A nanobody against a helical surface of a PRD domain

The surface covered by the nanobody is formed mostly by helices of a PRD domain-containing protein from Bacillota and mixes aromatic, aliphatic and charged side chains. All structures described here are computed, and the effects on binding are estimates that no experiment has tested.

Target sequence: MDQNIKIIYEITQIIQEIANVVKYHYKIVFDEDSVYYHRFITHLKYFAERIVSNNLHENNEDDLLNVIKVKYKNAYKCIEKLDEFIHKKYNYDLTDEEKLYLTIHVERVVSKSIKSDINPNN

Starting nanobody sequence: EVQLVESGGGLVQPGGSLRLSCVGSGRIEDYDFMGWYRQAPGQEPEFLARIGYFDRTKYADSVKGRFTISRDLAKSTVYLQMDYLKPEDTAVYYCNAGDEYPTDQAWGQGTQVTVSS

Predicted structure:
């Protein structure tokens, strides 16, 4: 029982930390009422569960990651910062498949669910 | 909210072919995959095929070589071409949209396929 509460707390912290890395990288405010934000947070929950359990995801998507690096360069840069942060704090290295889907989901939430435009005439 | 509607089921003789269609409404392109499952009475649902980013596909061994998944993103439609149908392919076929991690999924209501002489 105490272990389950501790795990839930750690998962919640990891979700918040990842969301903050994205917010800092893009300098944005999420639209938290958006379906894209809620799906992003749900994705982060399952990813955080693997970090807490130290249960690595099987790496089956190498070829697609190379394409996504080119297509979503800025989102991939954000994921590289996230990888460094997670490695330093949690001693966990993102797999290529985790990088792939995190990059896609970050790009989606940023492009479709932000409330503020820091550069309105840019 | 996403809604999925299957069509193209029916009665077919063994060895025949059918093409199922699944039309989505809403933002179905935001899911990682679209795919097909089937369920015969009294059995657990069986994964058949999925199509993801850059039209990468995956098939269950039971249908590989006989079934082909494809899609038309402009029409928000995914297809399942079923060839060399057998009586054991008789089931209700469901369209699905989902993600690599278990998130909210969308399911159609299903379309009946019956393979019988």
């Amino acid at each position: 029982m105490d272990q389950n509460i501790k795990i839930i707390y750690e998962i919640t912290q990891i979700i918040q930390e990842i969301a903050n890395v994205v917010k800092y990288h893009y300098k944005i405010v999420f639209d938290e009422d958006s379906v894209y934000y809620h799906r992003f947070i749900t994705h982060l929950k399952y990813f955080a569960e693997r970090i807490v359990s130290n249960n690595l995801h099987e790496n089956n998507e190498d070829d697609l990651l190379n394409v996504i690096k080119v297509k979503y360069k800025n989102a991939y840069k954000c994921i590289e910062k996230l990888d460094e942060f997670i490695h330093k704090k949690y001693n966990y290295d993102l797999t290529d498949e985790e990088k792939l889907y995190l990059t896609i989901h970050v790009e989606r939430v940023v492009s479709k669910s932000i409330k503020s435009d820091i550069n309105p005439n840019n | 909210e996403v809604q999925l509607v299957e069509s193209g089921g029916g009665l077919v003789q063994p060895g025949g072919s059918l093409r199922l269609s699944c039309v989505g409404s809403g933002r179905i392109e935001d899911y990682d995959f679209m795919g097909w499952y089937r369920q015969a009475p009294g059995q657990e649902p069986e994964f058949l095929a999925r199509i993801g980013y850059f039209d990468r596909t995956k098939y269950a061994d039971s249908v590989k070589g006989r079934f082909t998944i494809s899609r038309d993103l402009a029409k928000s439609t995914v297809y399942l071409q079923m060839d060399y149908l057998k009586p054991e392919d008789t089931a209700v076929y469901y369209c699905n949209a989902g993600d690599e991690y278990p998130t909210d999924q969308a399911w159609g209501q299903g379309t009946q396929v019956t393979v019988s002489s």

Numbering runs sequentially along each chain and follows no antibody scheme. Substitutions always refer to the nanobody, and each variant is compared with the baseline, the best design up to that point.

The first variant combines D32E in CDR1 with E100F/Y101F/T103Y in CDR3. The starting design has no reliable placement on the target, so the old residues have no assignable contacts. Predicted affinity declines from the baseline. The variant is no more clearly placed, and no single substitution can be blamed.

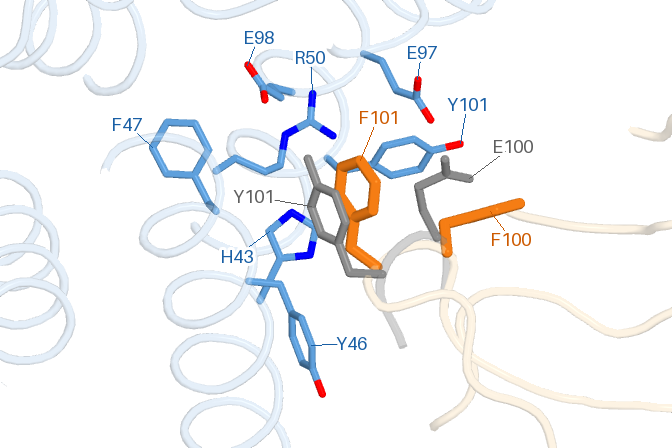
Y101F and E100F near target His43, Tyr46, Arg50 and Glu97, with old side chains gray, new ones orange and target residues blue. Here and below, any dashes link polar atoms that lie close in one sampled model; a bond that most other predictions lack is treated as absent in the text.

E100Y alone replaces a CDR3 glutamate, again without known contacts. Grafting it onto the baseline improves the predicted grip, and it is carried forward. A defined complex emerges, in which Tyr100 hydrogen-bonds to target Arg50 and Glu97 and lies against both and against target Tyr101. The phenol probably suits this mixed site, offering a ring for packing and a hydroxyl for bonding while removing a negative charge near Glu97.

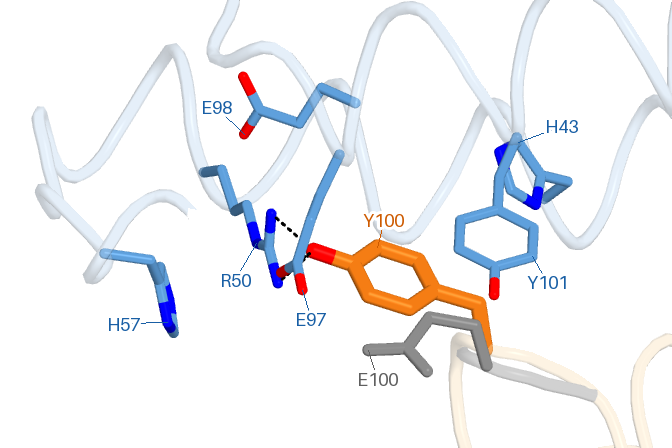
E100Y with target Arg50, Glu97, Glu98 and Tyr101.

Y31I changes a CDR1 tyrosine that rests on target Arg39. Predicted affinity drops sharply, and the nanobody loses its defined position. A branched aliphatic group may suit the arginine or the loop less well than a flat ring, although so limited a contact hardly explains the size of the loss.

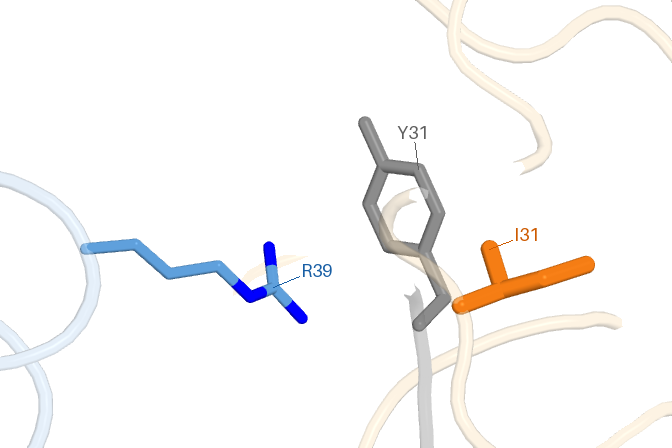
Y31I beside target Arg39.

R27Y/Y31P/Y100S/Y101K alters CDR1 and CDR3. Nanobody Arg27 lies near the like-charged target Lys112, Tyr31 and Tyr100 make the contacts just described, and nanobody Tyr101 sits against target His43, Tyr46, Phe47 and Arg50. Modeling suggests much looser binding, with no dependable complex. Removing both CDR3 rings is a plausible cause, but it cannot be separated from the CDR1 changes.

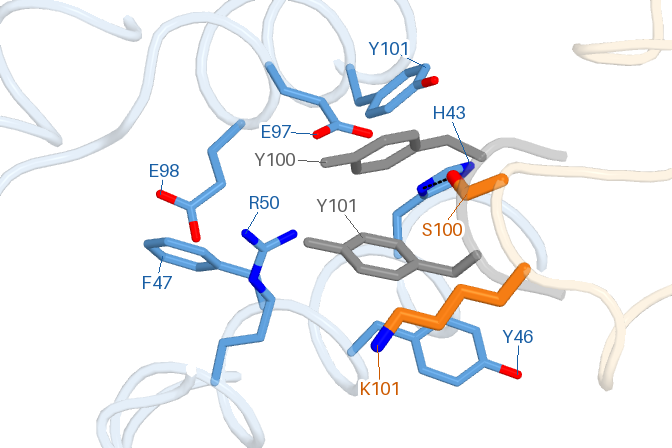
Y101K and Y100S with target His43, Tyr46, Phe47, Arg50 and Glu97.

Y100P replaces the tyrosine bonded to target Arg50 and Glu97. Predicted affinity declines steeply, and the binding mode becomes uncertain. Proline supplies neither the ring face nor the hydroxyl, and it may also distort CDR3.

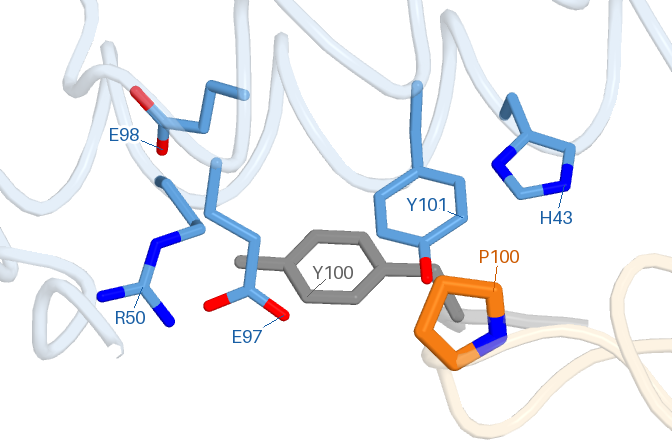
Y100P with target Arg50, Glu97 and Tyr101.

R27K/F33A/Y53E/Y101L spans all three loops. Besides Arg27 near target Lys112 and nanobody Tyr101 beside target Phe47, it changes Phe33 in CDR1 and Tyr53 in CDR2, which touch target Tyr101 and Ile104, respectively. The expected grip is far weaker, and no clear placement survives. The loss of several aromatic side chains together probably removes too much packing.

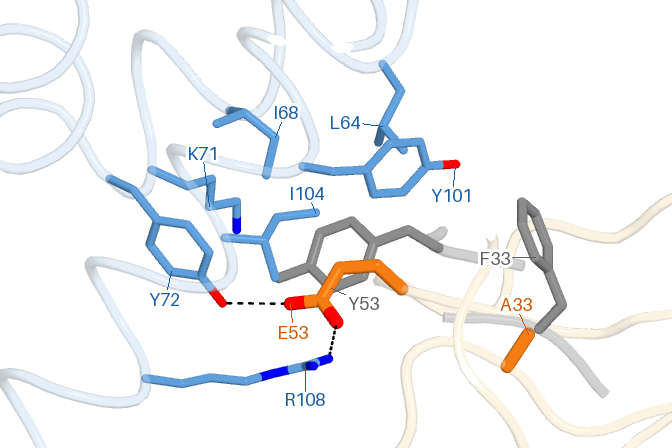
Y53E and F33A with target Ile68, Tyr101, Ile104 and Arg108.

Y101F removes only the hydroxyl from the nanobody ring that meets target His43, Tyr46, Phe47 and Arg50. Predicted affinity rises, and the substitution joins the baseline. Phe101 keeps those neighbors and also reaches target Glu98, Leu102 and His105. Nanobody Asp99 and Thr103 now touch target His43, and Tyr100 touches Glu98. The ring apparently settles more fully into a largely nonpolar pocket without a hydroxyl to bury. The first variant also contained Y101F, which shows how a combination can hide a useful change.

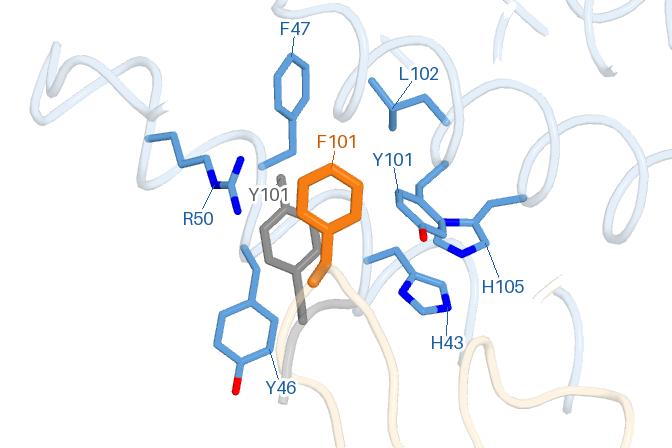
Y101F among target His43, Tyr46, Phe47, Leu102 and His105.

D30Y/Y31E/Y53E/R56H changes CDR1 and CDR2. In this baseline, Asp30 lies on target Tyr36 and makes a backbone hydrogen bond to Arg108, while Tyr31 only grazes target Arg39. Tyr53 contacts target Tyr101 and Ile104 and hydrogen-bonds to Arg108, and Arg56 rests on target Leu64. The modeled complex suggests looser binding. Tyr30 spreads over target Val35, Tyr36 and Arg39, Glu31 remains peripheral, and His56 stays on target Leu64. Glu53 hydrogen-bonds to target Tyr72 and, like nanobody Asp32, forms a salt bridge with Arg108. However, Phe54 shifts from target Leu64 toward Tyr72, Tyr100 loses its bond to target Glu97, and Phe101 leaves target His105. The new charge pairs seem not to repay the disturbance elsewhere.

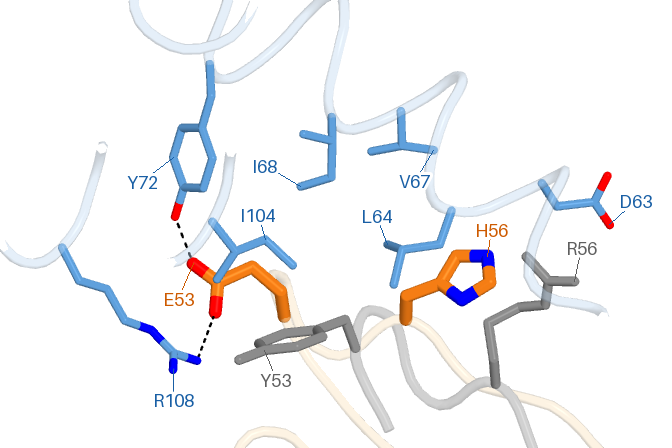
Y53E and R56H with target Leu64, Tyr72, Ile104 and Arg108.

R56G removes the CDR2 side chain resting on target Leu64. Predicted affinity falls far below the baseline, and the complex is no longer well defined. Glycine gives up that contact and may make the loop too flexible.

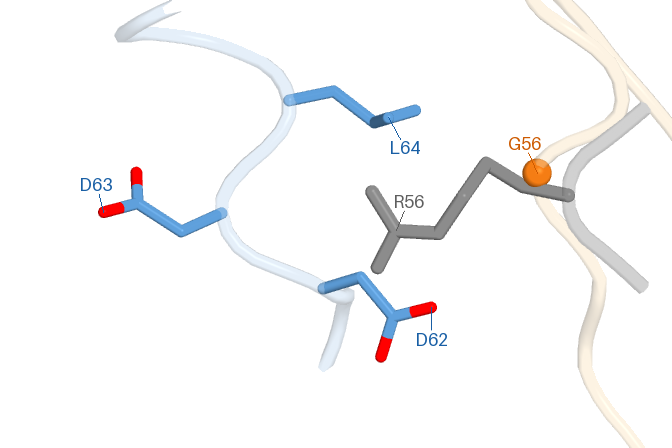
R56G near target Asp62, Asp63 and Leu64.

F54Q replaces the CDR2 ring that covers target Leu64, Val67, Ile68 and Lys71. This graft greatly loosens the predicted grip and leaves the nanobody without a convincing position. A polar amide is probably a poor partner for this mainly aliphatic patch.

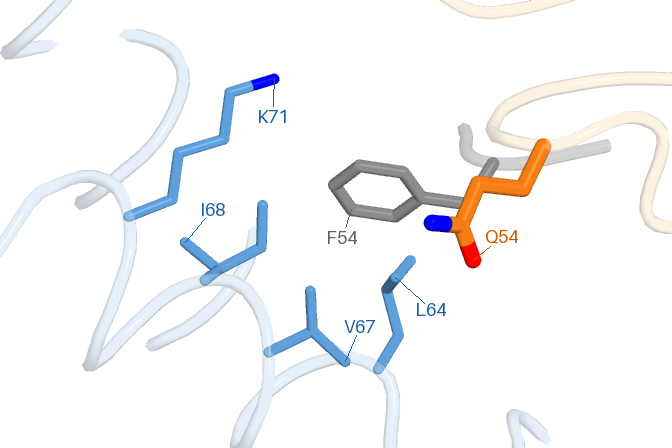
F54Q against target Leu64, Val67, Ile68 and Lys71.

Y53W enlarges the residue that touches target Tyr101 and Ile104 and bonds to Arg108. Computed affinity goes down sharply, with no reliable complex. The indole may be too bulky for the space beside target Ile104.

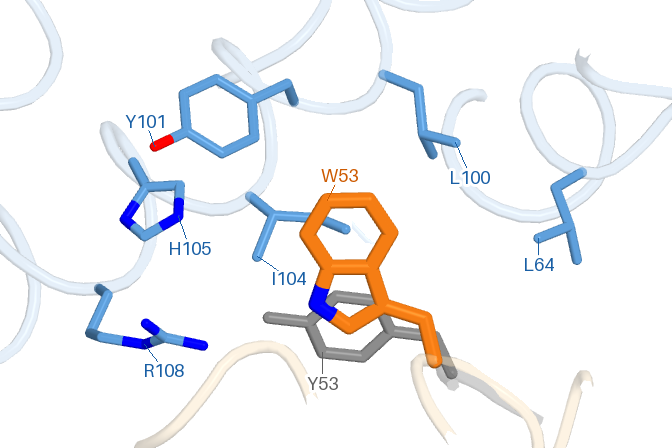
Y53W with target Tyr101, Ile104 and Arg108.

R56L puts an aliphatic side chain in place of the arginine on target Leu64. Modeling points to much weaker binding and an uncertain orientation. Pairing two leucines looks reasonable, and the contacts do not explain the result, though the nearby target Asp62 and Asp63 may favor a polar residue.

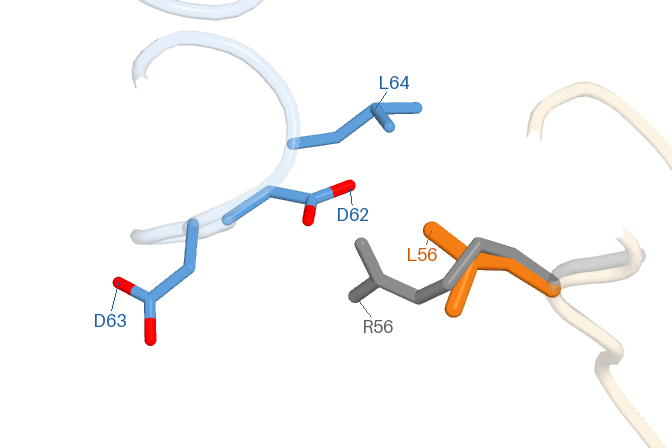
R56L, overlaid on the baseline complex, near target Asp62, Asp63 and Leu64.

D30E lengthens the CDR1 residue that lies on target Tyr36 and bonds through its backbone to Arg108. Predicted affinity shows a large decline, and the placement is lost. Since the charge is unchanged, the likelier cause is the positioning of the carboxylate or the shape of the loop.

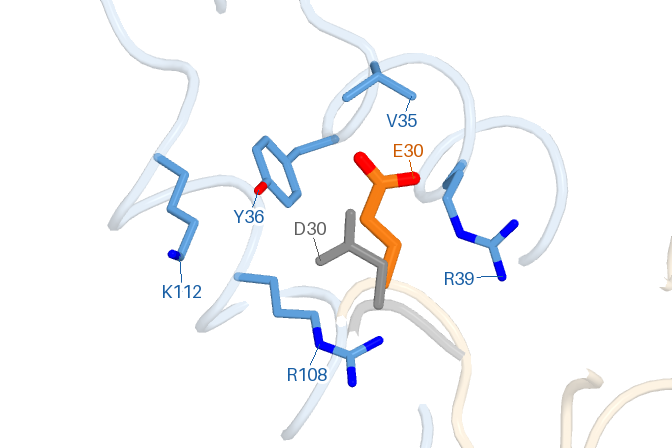
D30E with target Tyr36, Arg39 and Arg108.

M34L/Y100R/F101Y/T103V changes Met34 in CDR1, which has no consistent target contact, both CDR3 rings near target Arg50, and Thr103, which touches target Thr42, His43 and Tyr46. The predicted grip is far looser, and no defined complex remains. Restoring the hydroxyl at position 101 reverses an earlier gain, and Arg100 could repel target Arg50, but their contributions are not isolated.

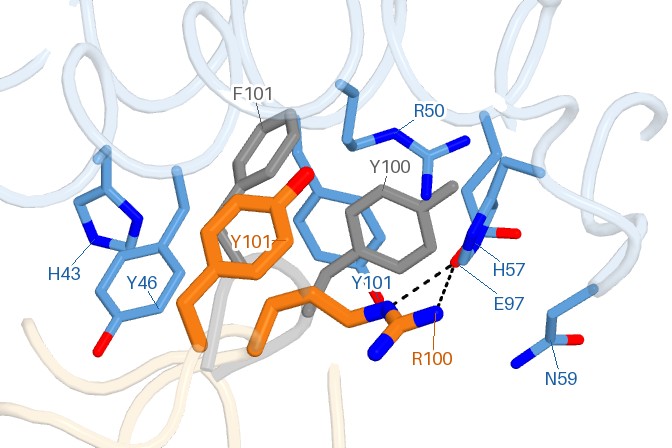
F101Y and Y100R with target His43, Tyr46, Arg50 and Glu97.

Y31H/Y53V/F54L/R56S alters the tyrosine grazing target Arg39 and the CDR2 residues facing target Ile104, Arg108 and the Leu64 patch. Predicted affinity goes up, and all four substitutions enter the baseline. His31 still only brushes target Arg39. Val53 contacts target Ile68 and Ile104, Leu54 covers target Leu64, Val67 and Ile68, and Ser56 touches target Leu64. Compact side chains may fit this aliphatic surface better, though none can be credited individually. The gain comes despite the loss of several interactions, including hydrogen bonds from position 53 to target Arg108 and from Tyr100 to target Glu97, and the contact of Phe101 with target Glu98. Neither those bonds nor a positive charge at position 56 appears essential.

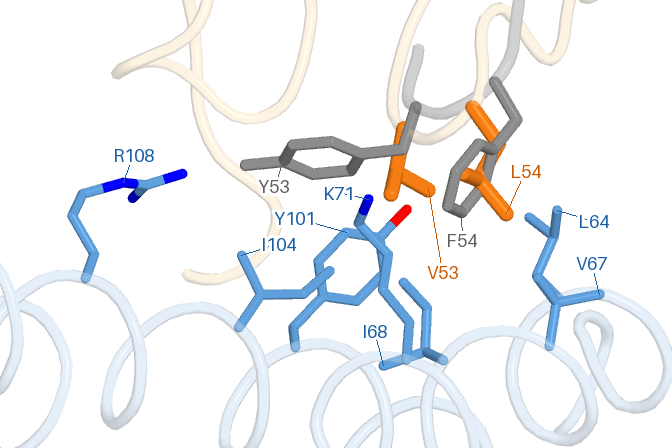
F54L and Y53V with target Leu64, Val67, Ile68 and Ile104.

L54S shortens the residue covering target Leu64, Val67 and Ile68. The modeled complex suggests looser binding. Ser54 scarcely reaches the patch, and a new contact between nanobody Val53 and target Leu64 apparently fails to compensate. Together with F54Q, this implies that position 54 needs a sizable nonpolar group.

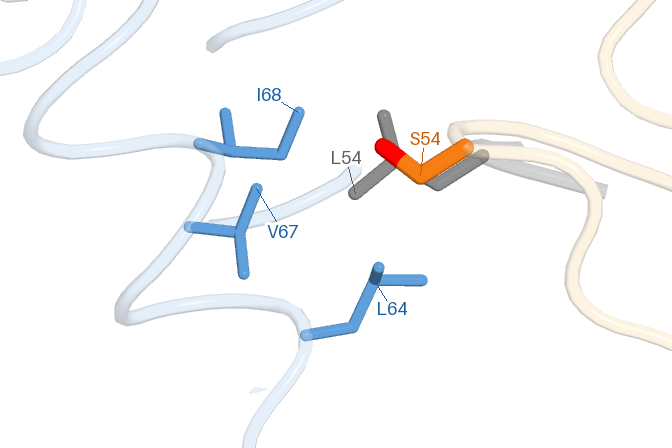
L54S opposite target Leu64, Val67 and Ile68.

D99N neutralizes a CDR3 aspartate that forms a salt bridge with target Arg39 and touches His43. Predicted affinity declines steeply, and the nanobody can no longer be placed with confidence. Because asparagine is nearly the same size, the lost charge is the likely cause.

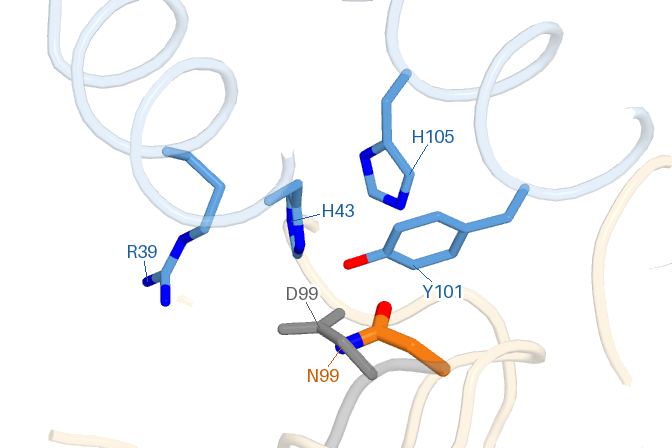
D99N with target Arg39 and His43.

The best design overall carries Y31H/Y53V/F54L/R56S/E100Y/Y101F. It is predicted to bind far better than the starting nanobody, although its modeled interface is only moderately certain.

Final nanobody sequence: EVQLVESGGGLVQPGGSLRLSCVGSGRIEDHDFMGWYRQAPGQEPEFLARIGVLDSTKYADSVKGRFTISRDLAKSTVYLQMDYLKPEDTAVYYCNAGDYFPTDQAWGQGTQVTVSS

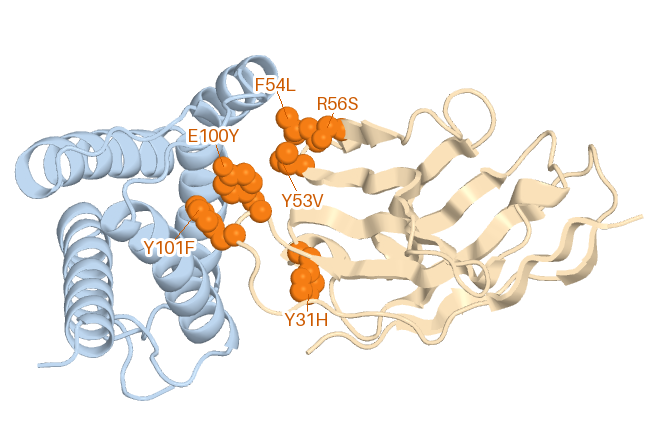
The final complex, with the target pale blue, the nanobody pale orange and side chains that differ from the start as orange spheres.

For this target, the predictions favor an interface built around CDR3: tyrosine at position 100 against target Arg50 and Tyr101, phenylalanine at 101 in the pocket lined by target His43, Tyr46, Phe47 and Leu102, and a negative charge at 99 for target Arg39. Nanobody Asp104 also pairs with that arginine, but its importance is untested. In CDR2 they favor nonpolar side chains at 53 and 54 over target Leu64, Val67, Ile68 and Ile104, with valine and leucine performing best in combination with Ser56 and His31. In CDR1 they favor keeping Asp30 against target Tyr36 and a ring at 31. They argue against glutamate at 30, isoleucine at 31, tryptophan at 53, polar residues at 54, glycine or leucine at 56, loss of the charge at 99 and proline at 100.